Single-residue swaps in a minibinder against a Collinsella terminase

The target was a terminase from Collinsella.

Target sequence: MVPKSRQTESVSTEYLRQARIVWRELISIAKKLPKSRAFTETQYICRAGYDLMQAAAEADGIYVMTVEESAQRLALLNDAYGRLCLIGMFIDAWLDDMPQVIYTEQDAGGAEVGVSKPFVKMSRLESLAGTVSTAMKVTKGAIKAERMRLKSFDSKSDASLVSPE

Starting binder sequence: SAQEEADDFIDALLPEFGQRFKALLAAGEITEEVISASKAEFRSRLEDAGLSDENIEKGEEVHGQLILVHVNRSEQQQARR

Co-folded model of the target and the binder:
């Protein structure tokens, strides 16, 4: 029996696993954004997560046998990488200017006051930033591997142009 | 709770190190020596604050992810033409 860890932990499998982790945590965090951001920023951020998952899943679904399939998979991996870069920029923006949520609390006199708190813990954002960075590195590895495969099709294509019928 | 207080301490400490690595990245000065010094300092700050070994490890994991982000960006910048 072949140990399953080697076959299930390939670069192509790993980029999809990482994308799923990023997407799930991003959506969970985005839901906590203040209502003032809900109708514009939250929708945009959630779309970025969805587009990442779509590109990664579609790339993983291509069984490459032809140069056209290789080029298609490479394009999808580049799309996933671009979405990861965009998500990283949102996280950087939050780290630089942490969105605040206002709670109603009472002061010593019993009057209601608004208390501003971060929408999520800083460590949660740093952890997501780390996951995005890892996903970018893994995705870049998959891009490099696919680019090399694409080049090998070009070499074989040159040879196959003279192949017998 | 004691766990919440430890989490809050780590959260309060992270921005200082984030700004430090941001500046180092912009200056192209992220080195193994700087990384090692930062890890030692971060751990020392948690130890001095009396955090449990478990919470120190948790903080070190997050600090490590902060470093990873900046190291990866540094490598990307060097790879660009």
């Amino acid at each position: 029996m072949v140990p399953k860890s080697r076959q299930t932990e390939s670069v192509s499998t790993e980029y999809l696993r990482q994308a799923r982790i990023v997407w799930r945590e991003l959506i969970s965090i985005a839901k906590k954004l203040p209502k003032s951001r809900a109708f514009t920023e939250t929708q945009y951020i959630c779309r970025a997560g969805y587009d990442l998952m779509q590109a990664a899943a579609e790339a993983d679904g291509i069984y490459v046998m032809t140069v056209e399939e290789s080029a298609q998979r490479l394009a999808l991996l580049n799309d996933a990488y671009g979405r990861l870069c965009l998500i990283g920029m949102f996280i950087d923006a939050w780290l630089d200017d942490m969105p605040q949520v206002i709670y109603t609390e009472q002061d010593a006199g019993g009057a209601e006051v608004g208390v501003s708190k971060p929408f999520v813990k800083m460590s949660r954002l740093e952890s997501l930033a780390g996951t995005v960075s890892t996903a970018m590195k893994v995705t870049k590895g998959a891009i490099k591997a696919e680019r090399m495969r694409l080049k090998s099709f070009d070499s074989k294509s040159d040879a196959s142009l003279v192949s017998p019928e | 709770s004691a766990q919440e207080e430890a989490d809050d301490f780590i959260d309060a400490l992270l921005p200082e190190f984030g700004q430090r690595f941001k500046a180092l990245l912009a200056a192209g000065e992220i080195t193994e020596e700087v990384i090692s010094a930062s890890k030692a300092e971060f751990r020392s700050r948690l130890e001095d604050a009396g955090l449990s070994d478990e919470n120190i490890e948790k903080g070190e994991e997050v600090h490590g992810q902060l470093i990873l982000v900046h190291v990866n960006r540094s490598e990307q910048q060097q790879a660009r033409r």

All structures and binding outcomes below were computed predictions, and none was measured experimentally.

The first trial, R73L in binder helix 3, was predicted to bind far worse than the starting design, which remained the current lead. R73 had formed a salt bridge with target D92, and the leucine variant could not be placed reliably on the target. Leucine is shorter and uncharged, so loss of that ion pair was the likely cause.

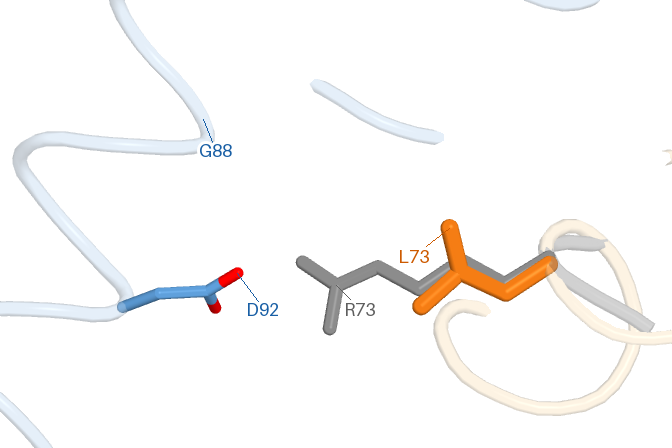
R73L overlaid on the earlier pose, with the old side chain in gray, the new one in orange, and target G88 and D92 in blue. These views use one predicted model apiece and draw its polar contacts as dashes; the text goes by what most predictions agree on, which may be fewer bonds.

L68A, also in helix 3, ranked far lower than the current lead. L68 had only brushed target G130, S133 and T134, yet alanine left the binding mode uncertain. Such light contacts did not explain the drop, although the leucine may have supported the binder's own fold.

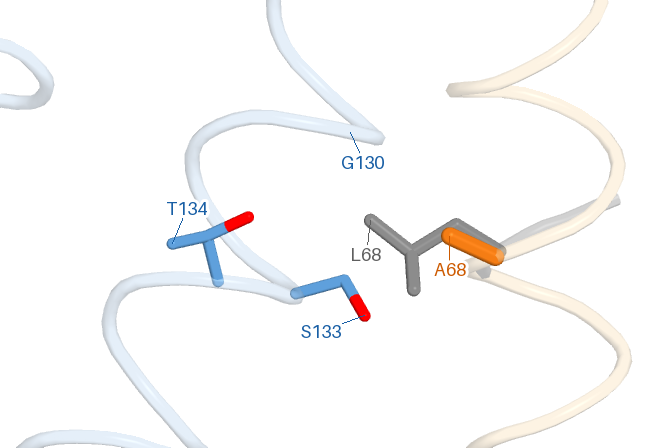
L68A near target G130, S133 and T134.

In helix 1, D11Y was predicted to weaken binding sharply. D11 had rested against target K121 and M122, hydrogen bonding to the backbone of M122 and S123 and to the S123 side chain. Tyrosine gave no dependable complex, probably because a bulky ring could not reproduce the close polar fit of a small carboxylate.

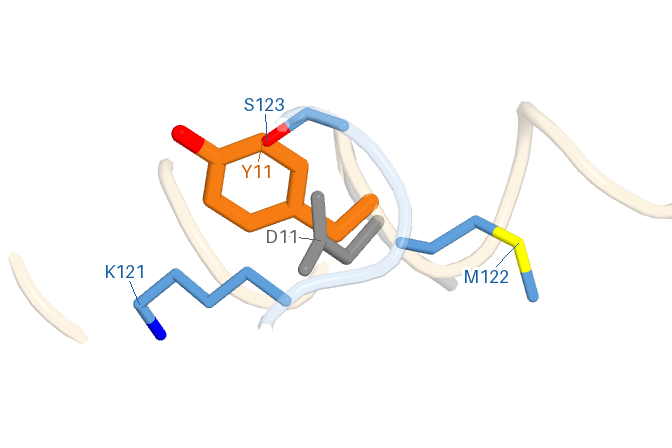
D11Y overlaid on the earlier pose, beside target K121, M122 and S123.

The helix 3 swap E75T was expected to hurt binding greatly. E75 had made only marginal contact with target K137, and the variant had no well-defined position on the target. Threonine removes a negative charge near that lysine and is less suited to helices, but the contacts alone did not establish a cause.

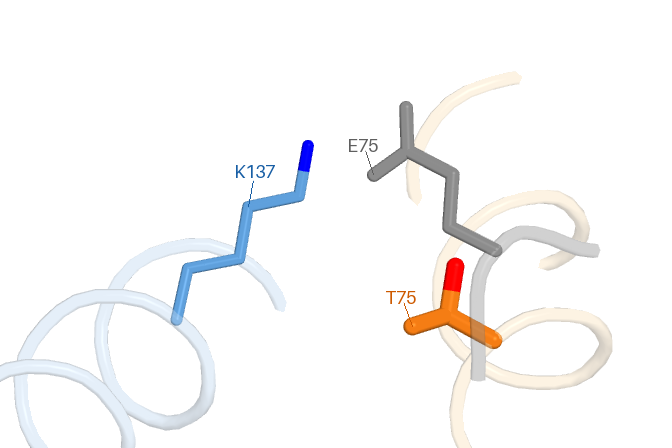
E75T near target K137.

With D11E, the binder ranked lower than the current lead. Glutamate kept the hydrogen bonds to target M122 and S123 and lay against K121, M122 and S123. Elsewhere, binder P15 gained packing against M122, while binder D8 lost its salt bridge with K121. The extra methylene may have shifted helix 1. Together with D11Y, this suggested that the site favored a carboxylate on a short side chain.

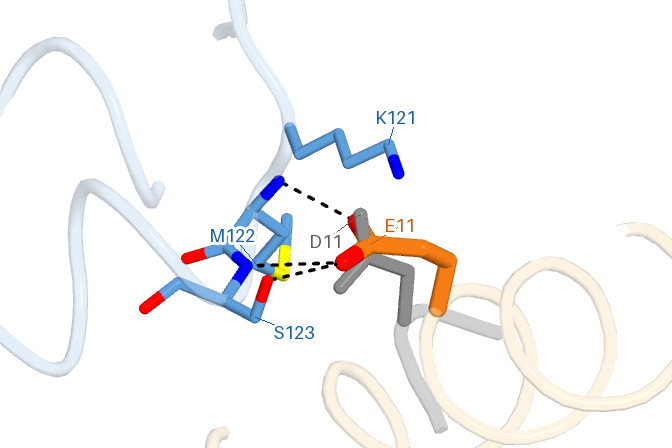
D11E with target K121, M122 and S123.

V62I, in helix 3, was predicted to bind worse. Valine had packed against both S123 and E126 of the target, whereas isoleucine retained only S123. The larger side chain thus lost a contact, suggesting that its added carbon disturbed a close fit between the helices.

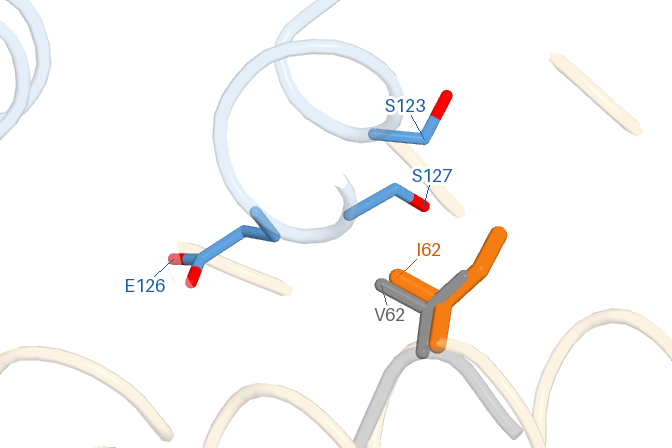
V62I beside target S123, E126 and S127.

The same swap farther along the helix, V69I, ranked far lower. V69 had sat against target A129 and S133, and no reliable arrangement emerged with isoleucine. Small residues such as these let helices approach closely, which may have left little room for even one more carbon.

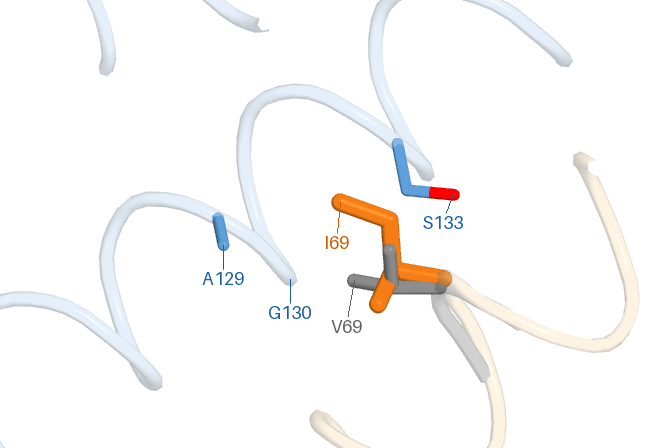
V69I overlaid on the earlier pose, facing target A129, G130 and S133.

K22N, in helix 1, was predicted to bind much worse. The lysine had formed a salt bridge with target D96, and with asparagine the binder's placement became uncertain. A shorter, neutral amide presumably lacked both the reach and the charge to engage that aspartate.

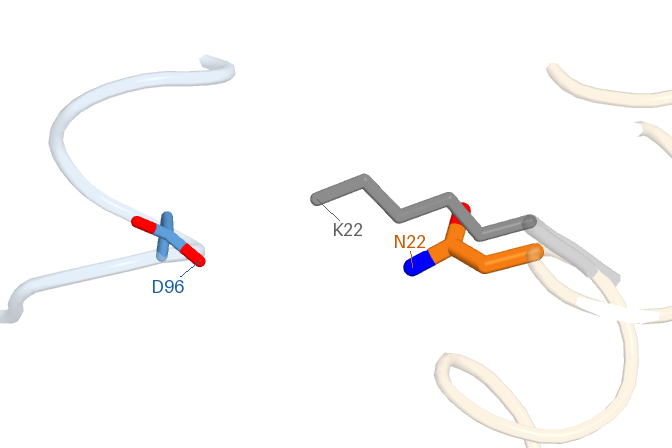
K22N near target D96.

The next trial, Q65R in helix 3, was expected to hurt binding severely. Q65 had lain across target S127 and G130, while the arginine variant yielded no trustworthy complex. Glycine leaves the helix backbone exposed, and this shallow, uncharged surface may have been unable to accommodate a longer, charged side chain.

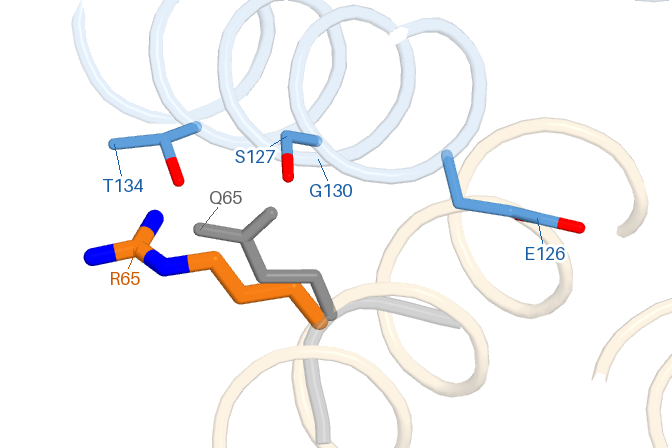
Q65R overlaid on the earlier pose, with target E126, S127, G130 and T134.

P15S placed the binder far lower in the ranking. This helix 1 proline had only grazed target M122, so direct contact did not account for the poorly defined complex with serine. Proline's rigid, nonpolar ring may have shaped the helix near the binder's D11 and L14.

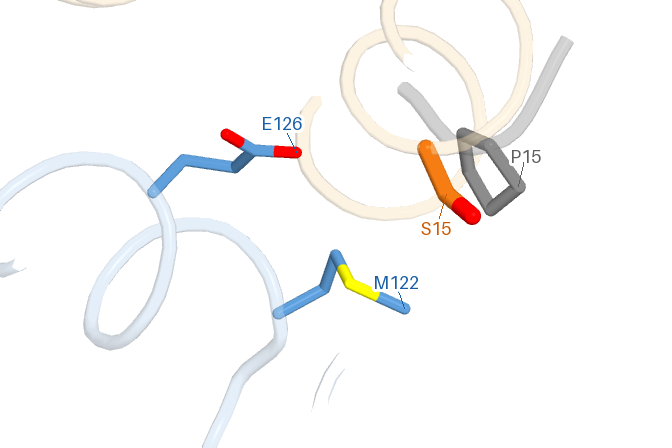
P15S overlaid on the earlier pose, near target M122 and E126.

V69F was predicted to weaken binding greatly. Where valine had fitted against target A129 and S133, phenylalanine gave no settled binding mode. As with isoleucine, crowding between the helices was a plausible explanation.

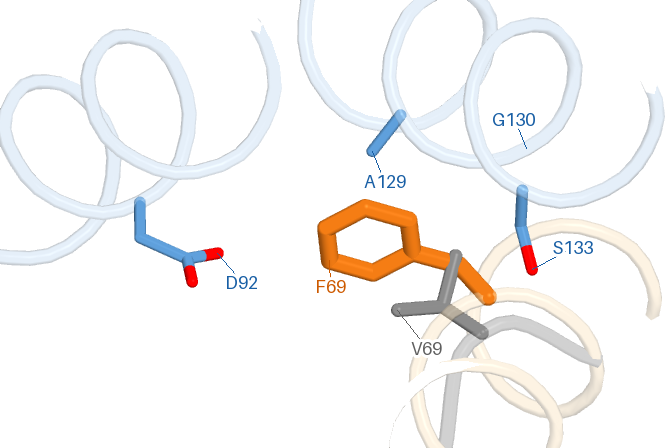
V69F overlaid on the earlier pose, among target D92, A129, G130 and S133.

R73N ranked far below the current lead, which was still the starting design. The swap removed the arginine that had paired with target D92, and the variant could not be positioned with confidence. Neither polar asparagine nor nonpolar leucine had substituted for it, pointing to a need for a long, positively charged side chain.

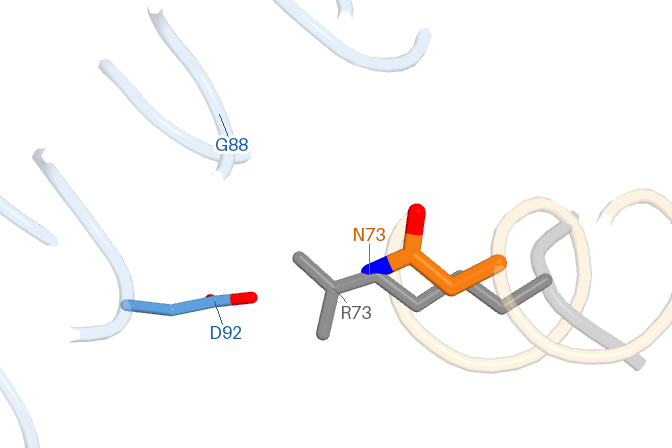
R73N overlaid on the earlier pose, with target G88 and D92.

Q76D, near the end of helix 3, was predicted to bind better and was carried forward as the current lead. Glutamine had hydrogen bonded to target Y81, whereas aspartate formed a salt bridge with target K140. Exchanging a neutral polar contact for an ion pair plausibly suited this edge of the site, where the target presented both K137 and K140.

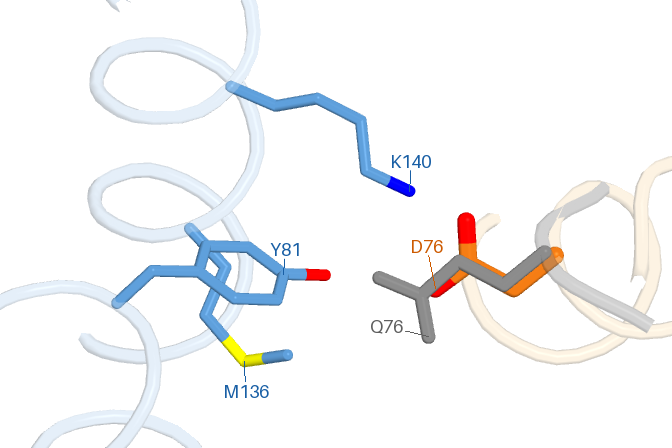
Q76D with target Y81, M136 and K140.

On that background, V69D was predicted to bind far worse. Valine had packed against target A129 in the current lead, and aspartate left no credible placement. Because the two are similar in size, the likely cost was burying a charge against a nonpolar surface. The swaps at this position together suggested a need for a side chain both small and hydrophobic.

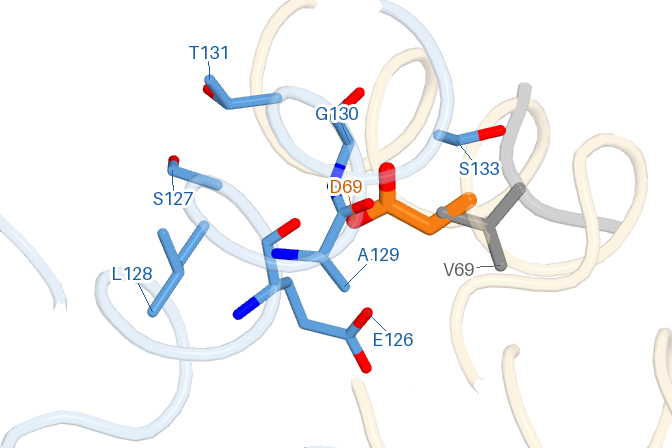
V69D overlaid on the earlier pose, alongside target E126 through T131 and S133.

N72E, one turn farther along helix 3, ranked much lower than the current lead. N72 had hydrogen bonded to target S133, and the glutamate variant had no reliable bound structure. Glutamate is longer, charged and normally unable to donate a side-chain hydrogen bond, and any of these differences could have disrupted the pairing.

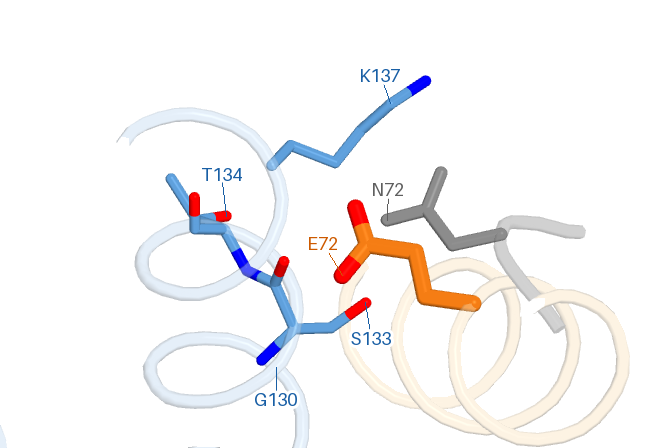
N72E overlaid on the earlier pose, near target G130, S133, T134 and K137.

In helix 1, G18R was predicted to strengthen binding, and it joined Q76D in the current lead. Glycine had made no consistent contact with the target. Arginine formed salt bridges with target D92 and D96 and rested against L95. It appeared to suit the patch because its charged tip could reach the aspartates already engaged by binder R73 and K22, while its long side chain offered packing surface to the leucine. Replacing glycine may also have steadied the helix.

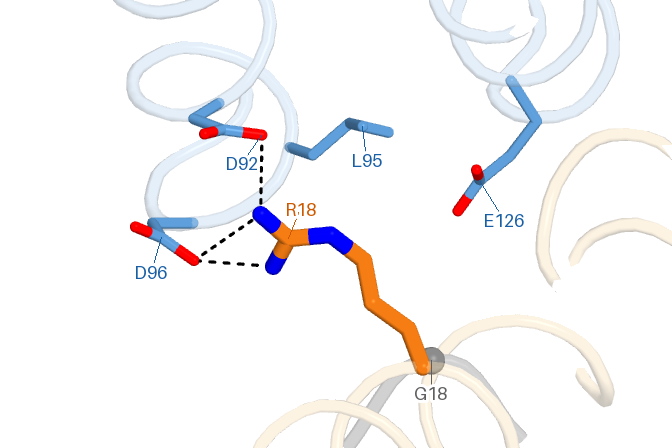
G18R with target D92, L95, D96 and E126.

L68I ranked about level with the current lead and was not retained. Leucine had lightly contacted target G130, S133 and T134, while isoleucine skimmed only S133. The contrast with L68A suggested that hydrophobic bulk mattered more here than exact shape, although the two swaps were made on different backgrounds.

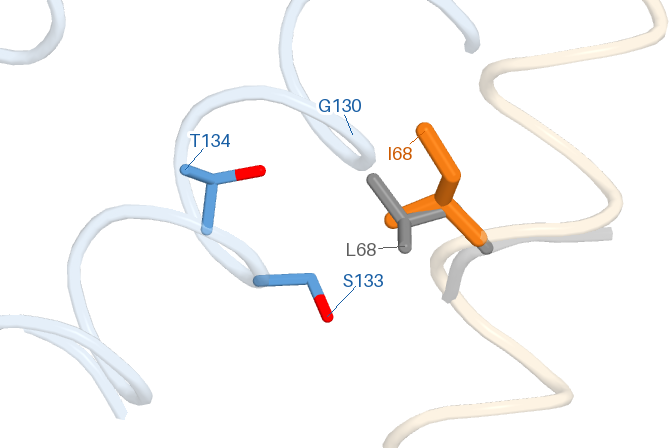
L68I near target G130, S133 and T134.

The best design overall carried Q76D and G18R. It ranked far higher than the starting design, and its interface was predicted with confidence.

Final binder sequence: SAQEEADDFIDALLPEFRQRFKALLAAGEITEEVISASKAEFRSRLEDAGLSDENIEKGEEVHGQLILVHVNRSEDQQARR

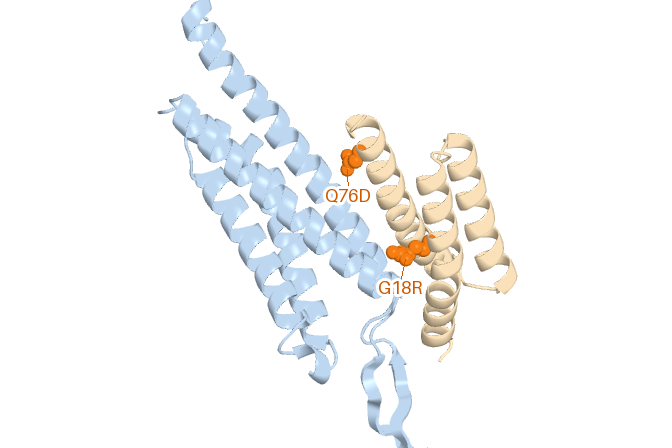
The whole final complex, with the target in pale blue, the binder in pale orange, and the G18R and Q76D side chains as orange spheres.

Taken together, the predictions favored long, positively charged binder residues facing the target's acidic D92 and D96. R18 paired with both, K22 with D96, and R73 with D92. Acidic binder residues suited the target's lysines, with D8 opposite K121 and E75 forming a salt bridge with K137 in the final complex. Aspartate was also preferred to glutamine at binder position 76, although its bridge to target K140 did not persist in the final model, leaving the reason less certain.

Along the target stretch from K121 to S133, the predictions favored a close fit. In binder helix 1, this meant a short carboxylate at position 11 to hydrogen bond with the target backbone, with L14 and P15 against target M122. In helix 3, it meant valines at 62 and 69, neutral amides at 65 and 72, and a bulky aliphatic residue at 68. Binder L66 lay against target E126 but, like D8 and L14, was never varied. The predictions argued against enlarging binder positions 11, 62 or 69, introducing charge at 65, 69 or 72, replacing P15 with serine or L68 with alanine, and exchanging the charged residues at 22, 73 or 75 for shorter, neutral ones.